Substitutions in a nanobody directed at an XRE family regulator

The target was an XRE family transcriptional regulator from Anaeromyxobacter, possibly a single domain of it.

Target sequence: MKVNDRLRAQRTKLGLTDAEVASGAQLSRDEFRDLEQHEDEAVHVLHLRNLRLLCEVLGVDALDLLGIPCASCAGSDVGRSRGGRHDVVRERRVALGLSQADLADRIGFEAGVVDDIERDPDYLERWSAGLVLSLAEVLAVPPQVLLDVRCPKCGR

Starting nanobody sequence: DVQLVESGGGSVQAGGSLRLSCAASGKLSGRWRMGWFRQAPGKEREGVAAGYTFGGYTYYADSVKGRFTVSLDNAENTVYLQMNSLKPEDTALYYCAAQRLDPTESLWYWNPDYWGQGTQVTVSS

A model of the two together, with the target as the first chain:
Amino acid sequence: MKVNDRLRAQRTKLGLTDAEVASGAQLSRDEFRDLEQHEDEAVHVLHLRNLRLLCEVLGVDALDLLGIPCASCAGSDVGRSRGGRHDVVRERRVALGLSQADLADRIGFEAGVVDDIERDPDYLERWSAGLVLSLAEVLAVPPQVLLDVRCPKCGR
Amino acid sequence: DVQLVESGGGSVQAGGSLRLSCAASGKLSGRWRMGWFRQAPGKEREGVAAGYTFGGYTYYADSVKGRFTVSLDNAENTVYLQMNSLKPEDTALYYCAAQRLDPTESLWYWNPDYWGQGTQVTVSS
């Protein structure tokens, strides 16, 4: 089932209008209608911050909505850092032997973007989930770490 | 600088098909949205379809969904628009557009950095 169909099904199950869900996710009604009409806009267009609010309004788990298995439940180390996801990015970049410019080139952005990621744990909240997944792939870290979401089954 | 060159426009009867191509001169490194706008006489230019260099995500205006298919060939820096089941209301000048993406920019709005010259599509009833 595509993400847009899952959003519609869950809204209908809860008896919520599109206007009520839009308000709760801090979206315009038209923006939320777009999310229900176009397959993966919630992944590629919507900022992670609004995706969190959307998940809260609909009572759904973000990893489940995105179709991402929990790394810990699958038997892998999640690899969190005490400082948070911005430290994971920096530590992983350094471990790969990459300068900030090198990582920026690999993810298709200018070096200032990587500096912003590494200095502000909330910078990625203004990225789409799809872009965060691309960053996670380049760094070879579980997406849940950079999305900053915990698995509801194991808490990791 | 990037130049966008469209081709494939023309005249066709309703129900027919056309395929538009847009080649970018030079290498599009990084993350780009490439796609198509159209402008009918006396109307504002509107977005039609878009593809992205960073994945399989595609966008379509409601009026063309299910009839048009956008595809992006990253190796050739070329975006295509396959237009099927054409209607007279699809008659317009079709523009290729390319936008370099910043990770925090809103994707709800297009702000293309480059435009093609346009290619005419005419659909007769």

The site combined helices and loops from two stretches of the target, L27 to H47 and D105 to S134, and mixed acidic and hydrophobic side chains. Residues are numbered sequentially along each chain, without an antibody numbering scheme.

Nothing was measured in the lab: every structure and every effect came from computation. Each mutant was made from, and compared with, the reference, meaning the best design up to that point.

1. T104→S, in CDR3, was predicted to bind far worse. The threonine had rested against target Y123 and R126 while its backbone hydrogen-bonded to target H47. Serine lacks only a methyl group, yet the mutant could not be docked reliably. That methyl may have supported the packing or steadied the loop.

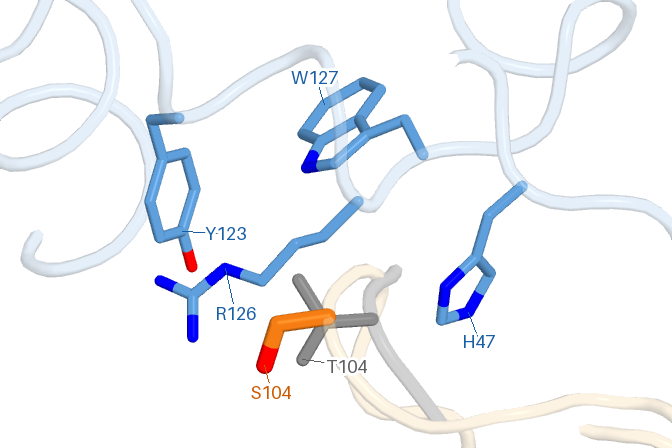
T104→S near target H47, Y123, R126 and W127, with the old side chain gray, the new one orange and target residues blue. These views use one predicted model apiece and draw its polar contacts as dashes; the description keeps to bonds found in a majority of the models.

2. With G55→D in CDR2, predicted affinity was higher. Neither glycine nor aspartate touched the target consistently, and binder W108 lost its contact with target D34, so the contacts did not explain the gain. This mutant became the reference.

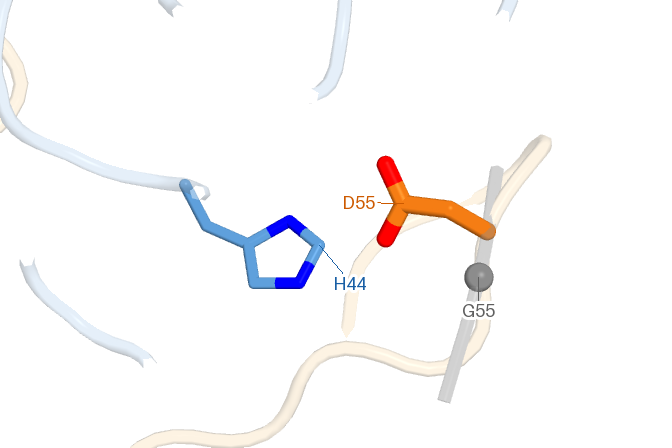
G55→D, shown with target H44.

3. Y57→I/P103→W/W108→Y was predicted to be very harmful. In the reference, CDR2 residue Y57 lay against target H44. In CDR3, P103 nestled among target F109, V113 and W127, and W108 covered target E31, L35, E41 and V45. With all three contact points changed, no trustworthy complex emerged, and no single substitution could be blamed.

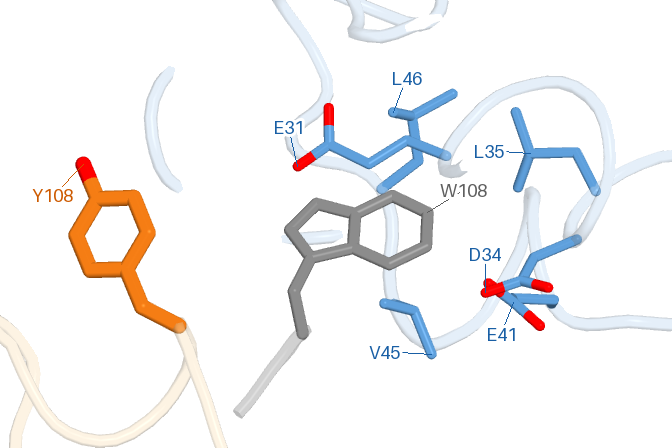
W108→Y laid onto the reference pose, with target E31, D34, L35, E41, V45 and L46.

4. Predicted affinity was lower for R31→F in CDR1. The arginine had hydrogen-bonded to the backbone of target I107 and lain along target G108, F109 and L131. Phenylalanine packed against target I107, F109, L131 and S134, but its ring cannot donate a hydrogen bond. The position's own backbone bond moved from target G108 to I107, and binder F54 lost its hold on both. Hydrophobic packing apparently could not replace arginine's combination of a long stem and a polar tip.

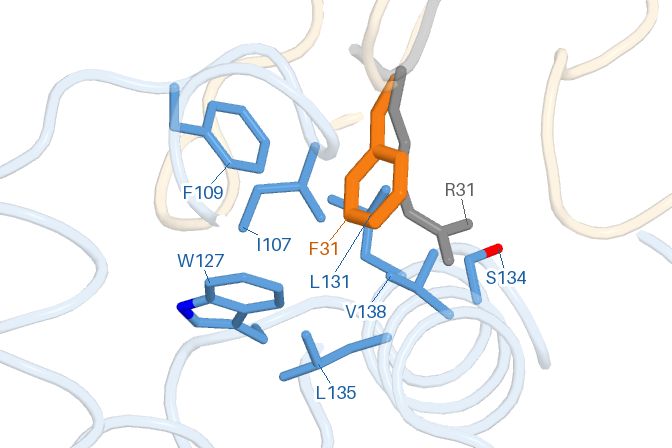
R31→F with the old binder laid onto the new pose, near target I107, F109, L131 and S134.

5. Y57→D/L101→F/P103→A was predicted to bind much worse, and its placement was uncertain. It removed the ring that met target H44, enlarged a CDR3 leucine that only grazed target F109, and trimmed the proline beside target F109, V113 and W127. Lost packing was a plausible cause, although the three effects could not be separated.

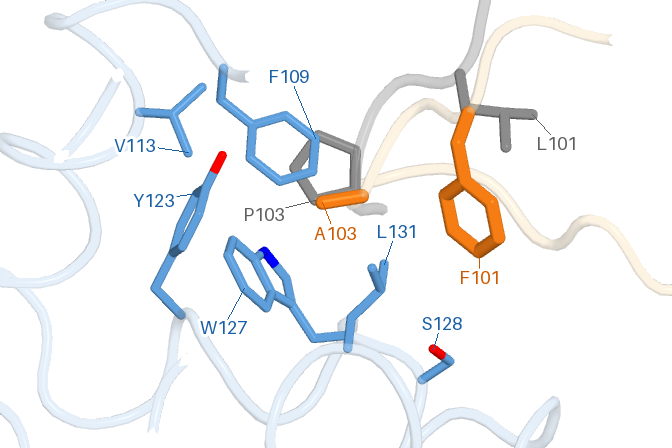
P103→A and L101→F near target F109, V113, W127 and L131.

6. The CDR2 substitution F54→V was predicted to be harmful. Phenylalanine had covered target I107 and G108, whereas valine made no lasting contact. Glycine leaves the backbone exposed for a flat ring to lie on, and valine was probably too short to reach it.

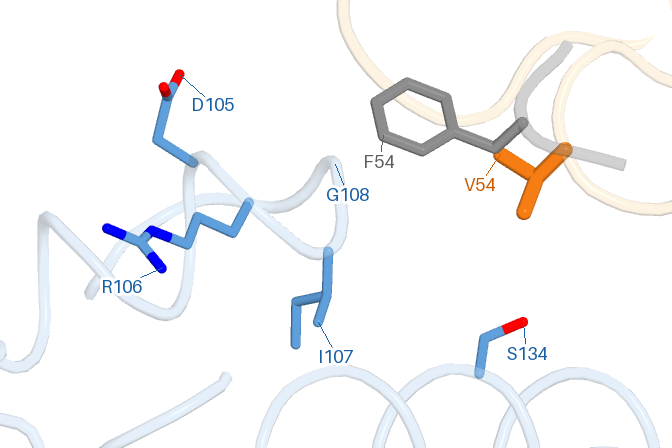
F54→V near target R106, I107 and G108.

7. G30→S in CDR1 lowered predicted affinity. Both residues only brushed target G108, but the neighboring binder R31 lost its hydrogen bond to target I107 and its packing on F109 and L131. New contacts, from binder F54 to target F109 and L131 and from binder D62 to target H38, did not compensate. Glycine may have permitted a loop shape that positioned the arginine.

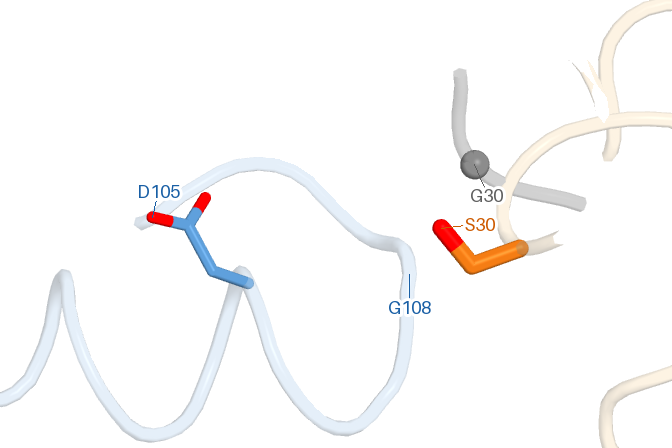
G30→S near target D105 and G108.

8. W108→F was predicted to be harmless, leaving affinity about the same. The smaller ring kept target E31, L35 and V45, gave up E41, and picked up D34 and L46. This patch seemed to accept either aromatic residue. With no gain, the reference kept its tryptophan.

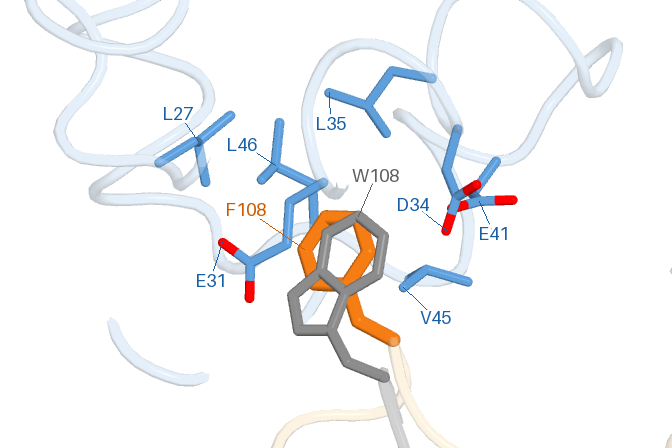
W108→F among target E31, D34, L35, E41, V45 and L46.

9. For G30→R/P103→S/L107→P, predicted affinity was far lower. The mutant replaced the glycine next to target G108, put a polar residue at the hydrophobic patch around target F109, and changed the CDR3 leucine that leaned on target V45. Moving a proline within CDR3 could also have reshaped the loop, but no dependable model was obtained to show this.

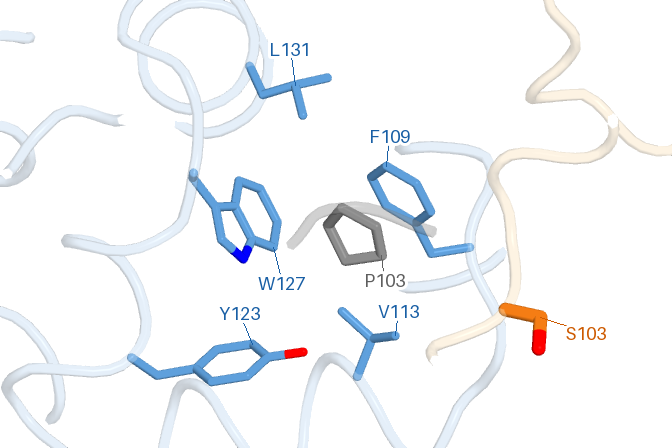
P103→S laid onto the reference pose, with target F109, V113, Y123 and W127.

10. F54→Y/D55→E/L107→V was predicted to be severely harmful. Each substitution was conservative: a hydroxyl on the ring over target I107 and G108, a longer acid at a position without stable contacts, and a shorter side chain facing target V45. Together they left no credible binding mode, and the cause remained unresolved.

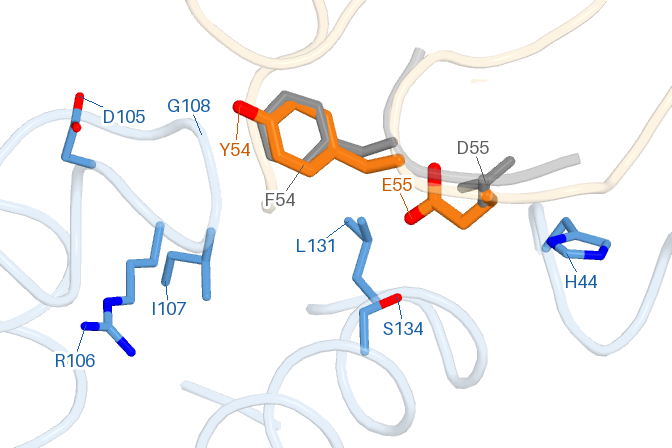
F54→Y and D55→E near target H44, I107 and G108.

11. R100→K/E105→D/W108→F, all in CDR3, was predicted to bind better. Lysine did not keep the arginine's salt bridge to target E110 in this model. However, binder D105 formed a backbone hydrogen bond to target H47, which the glutamate had only skimmed. Binder F108 kept the tryptophan's contacts and added target L46, while binder Y109 began to pack against target E31 and hydrogen-bond to it. Since W108→F alone had been neutral, the gain presumably involved the other substitutions or their combination. All three entered the reference.

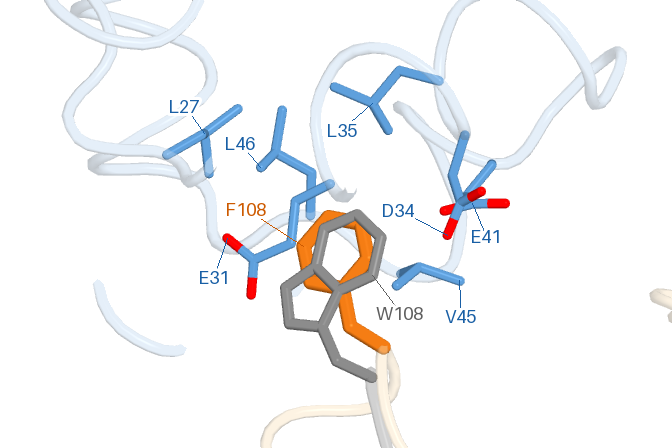
W108→F near target E31, L35, E41, V45 and L46.

12. Predicted affinity fell sharply with the binder substitution D105→Y. The backbone bond to target H47 survived, and binder K100 gained a salt bridge to target E110, while binder F108 lost target E41. These modest changes did not account for so large a drop. The loop may have suited an acidic residue better than a bulky ring.

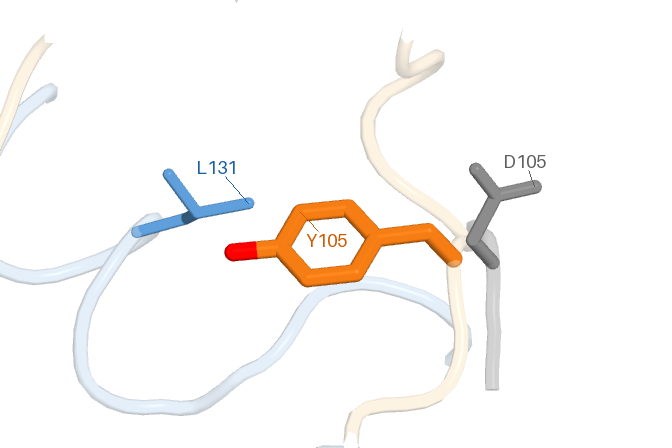
Binder D105→Y, shown with target L131.

13. L101→W was predicted to bind far worse. Leucine had scarcely reached target F109, whereas tryptophan packed against target L131. Meanwhile, binder Y109 stopped packing on target E31. The large ring may have gained its contact at the cost of disturbing the rest of CDR3.

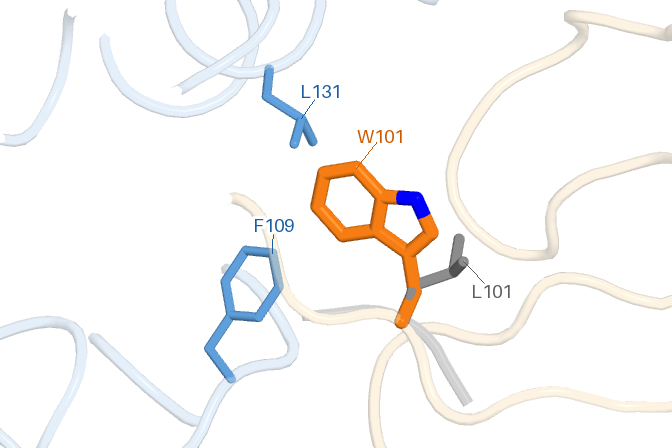
L101→W near target F109 and L131.

14. G30→L/L101→F/P103→L was predicted to be highly harmful, and the nanobody shifted on the target. Binder L30 reached target I107 and S134, F101 grazed target L131, and L103 kept target F109 and W127 but traded V113 for Y123. Salt bridges appeared from binder K27 to target D105 and from binder R31 to target E110. However, R31 lost its hydrogen bonds to target I107 and G108, which the new contacts apparently could not replace.

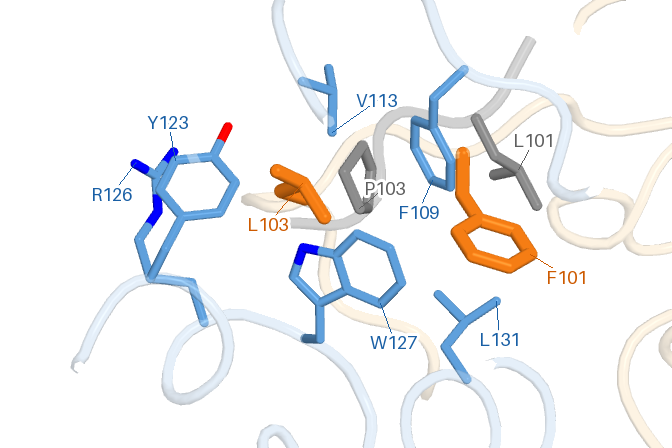
P103→L and L101→F near target F109, V113, Y123, W127 and L131.

15. F54→N/L101→A/L107→F gave a much lower predicted affinity. Asparagine hydrogen-bonded to the backbone of target I107 and G108, where the ring had packed. Binder A101 still just touched target F109, and binder F107 still met target V45. Binder R31 lost its bond to target I107 and its packing on G108, and binder F108 lost target E41. Asparagine may have competed with the arginine for that backbone, but it was not tested alone.

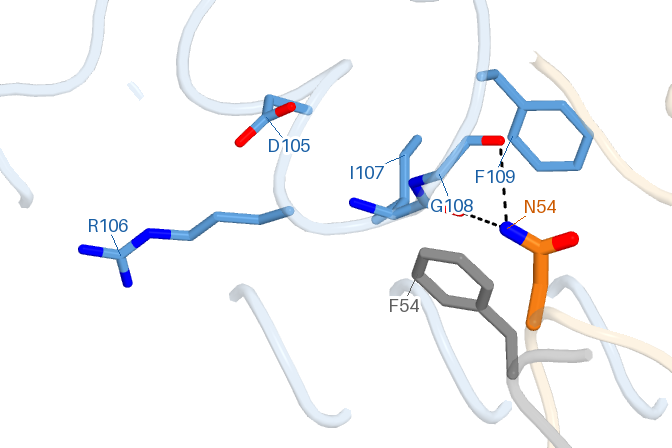
F54→N near target I107, G108 and F109.

16. S106→N in CDR3 was predicted to be helpful. Serine had lightly touched target H47, and asparagine lightly touched both H47 and E31. Its longer polar side chain may have suited this polar spot, though such faint contacts explained little. The mutant became the reference.

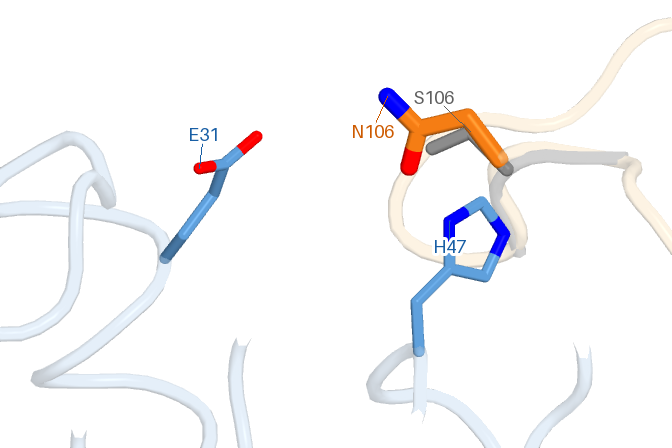
S106→N near target E31 and H47.

17. L101→M left predicted affinity essentially unchanged. Like leucine, methionine made only glancing contact with target F109. A flexible side chain of similar size seemed to fit where tryptophan had not, and the reference retained leucine.

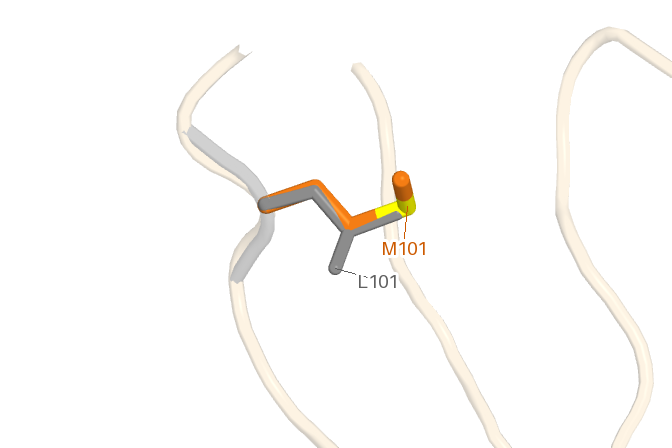
L101→M, with no target residue close enough to be drawn.

The best design was mutant 16, carrying G55→D/R100→K/E105→D/S106→N/W108→F. It was predicted to bind far better than the starting nanobody, with a confidently modelled interface in which binder K100 did form the salt bridge to target E110.

Final nanobody sequence: DVQLVESGGGSVQAGGSLRLSCAASGKLSGRWRMGWFRQAPGKEREGVAAGYTFDGYTYYADSVKGRFTVSLDNAENTVYLQMNSLKPEDTALYYCAAQKLDPTDNLFYWNPDYWGQGTQVTVSS

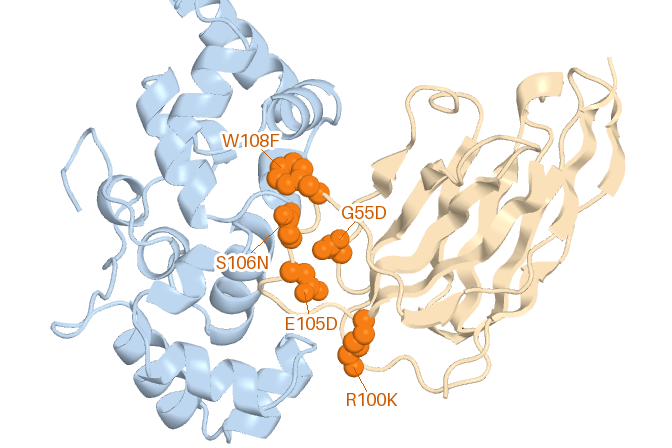
The final complex, with the target pale blue, the binder pale orange and side chains that differ from the start as orange spheres.

Overall, the predictions favored a binder that held both stretches of the site. At target I107 and G108, they favored arginine at binder position 31 for hydrogen bonding, glycine before it, and phenylalanine at 54 for packing. In CDR3, threonine at 104 met target Y123 and R126, and the backbone at 104 and 105 bonded to target H47. Phenylalanine or tryptophan at binder 108 covered target L35 and V45, while binder Y109 engaged target E31. Binder P103, against target F109, V113 and W127, also appeared worth keeping, as did binder Y57 and L107 against target V45, although these were changed only in combinations.

The predicted gains came from small polar residues at binder 55 and 106 and from one set of conservative CDR3 substitutions. The predictions disfavored tryptophan at 101, tyrosine at 105, smaller side chains at 54 or 104, and new contacts that came at the expense of the hydrogen bonds made by binder R31.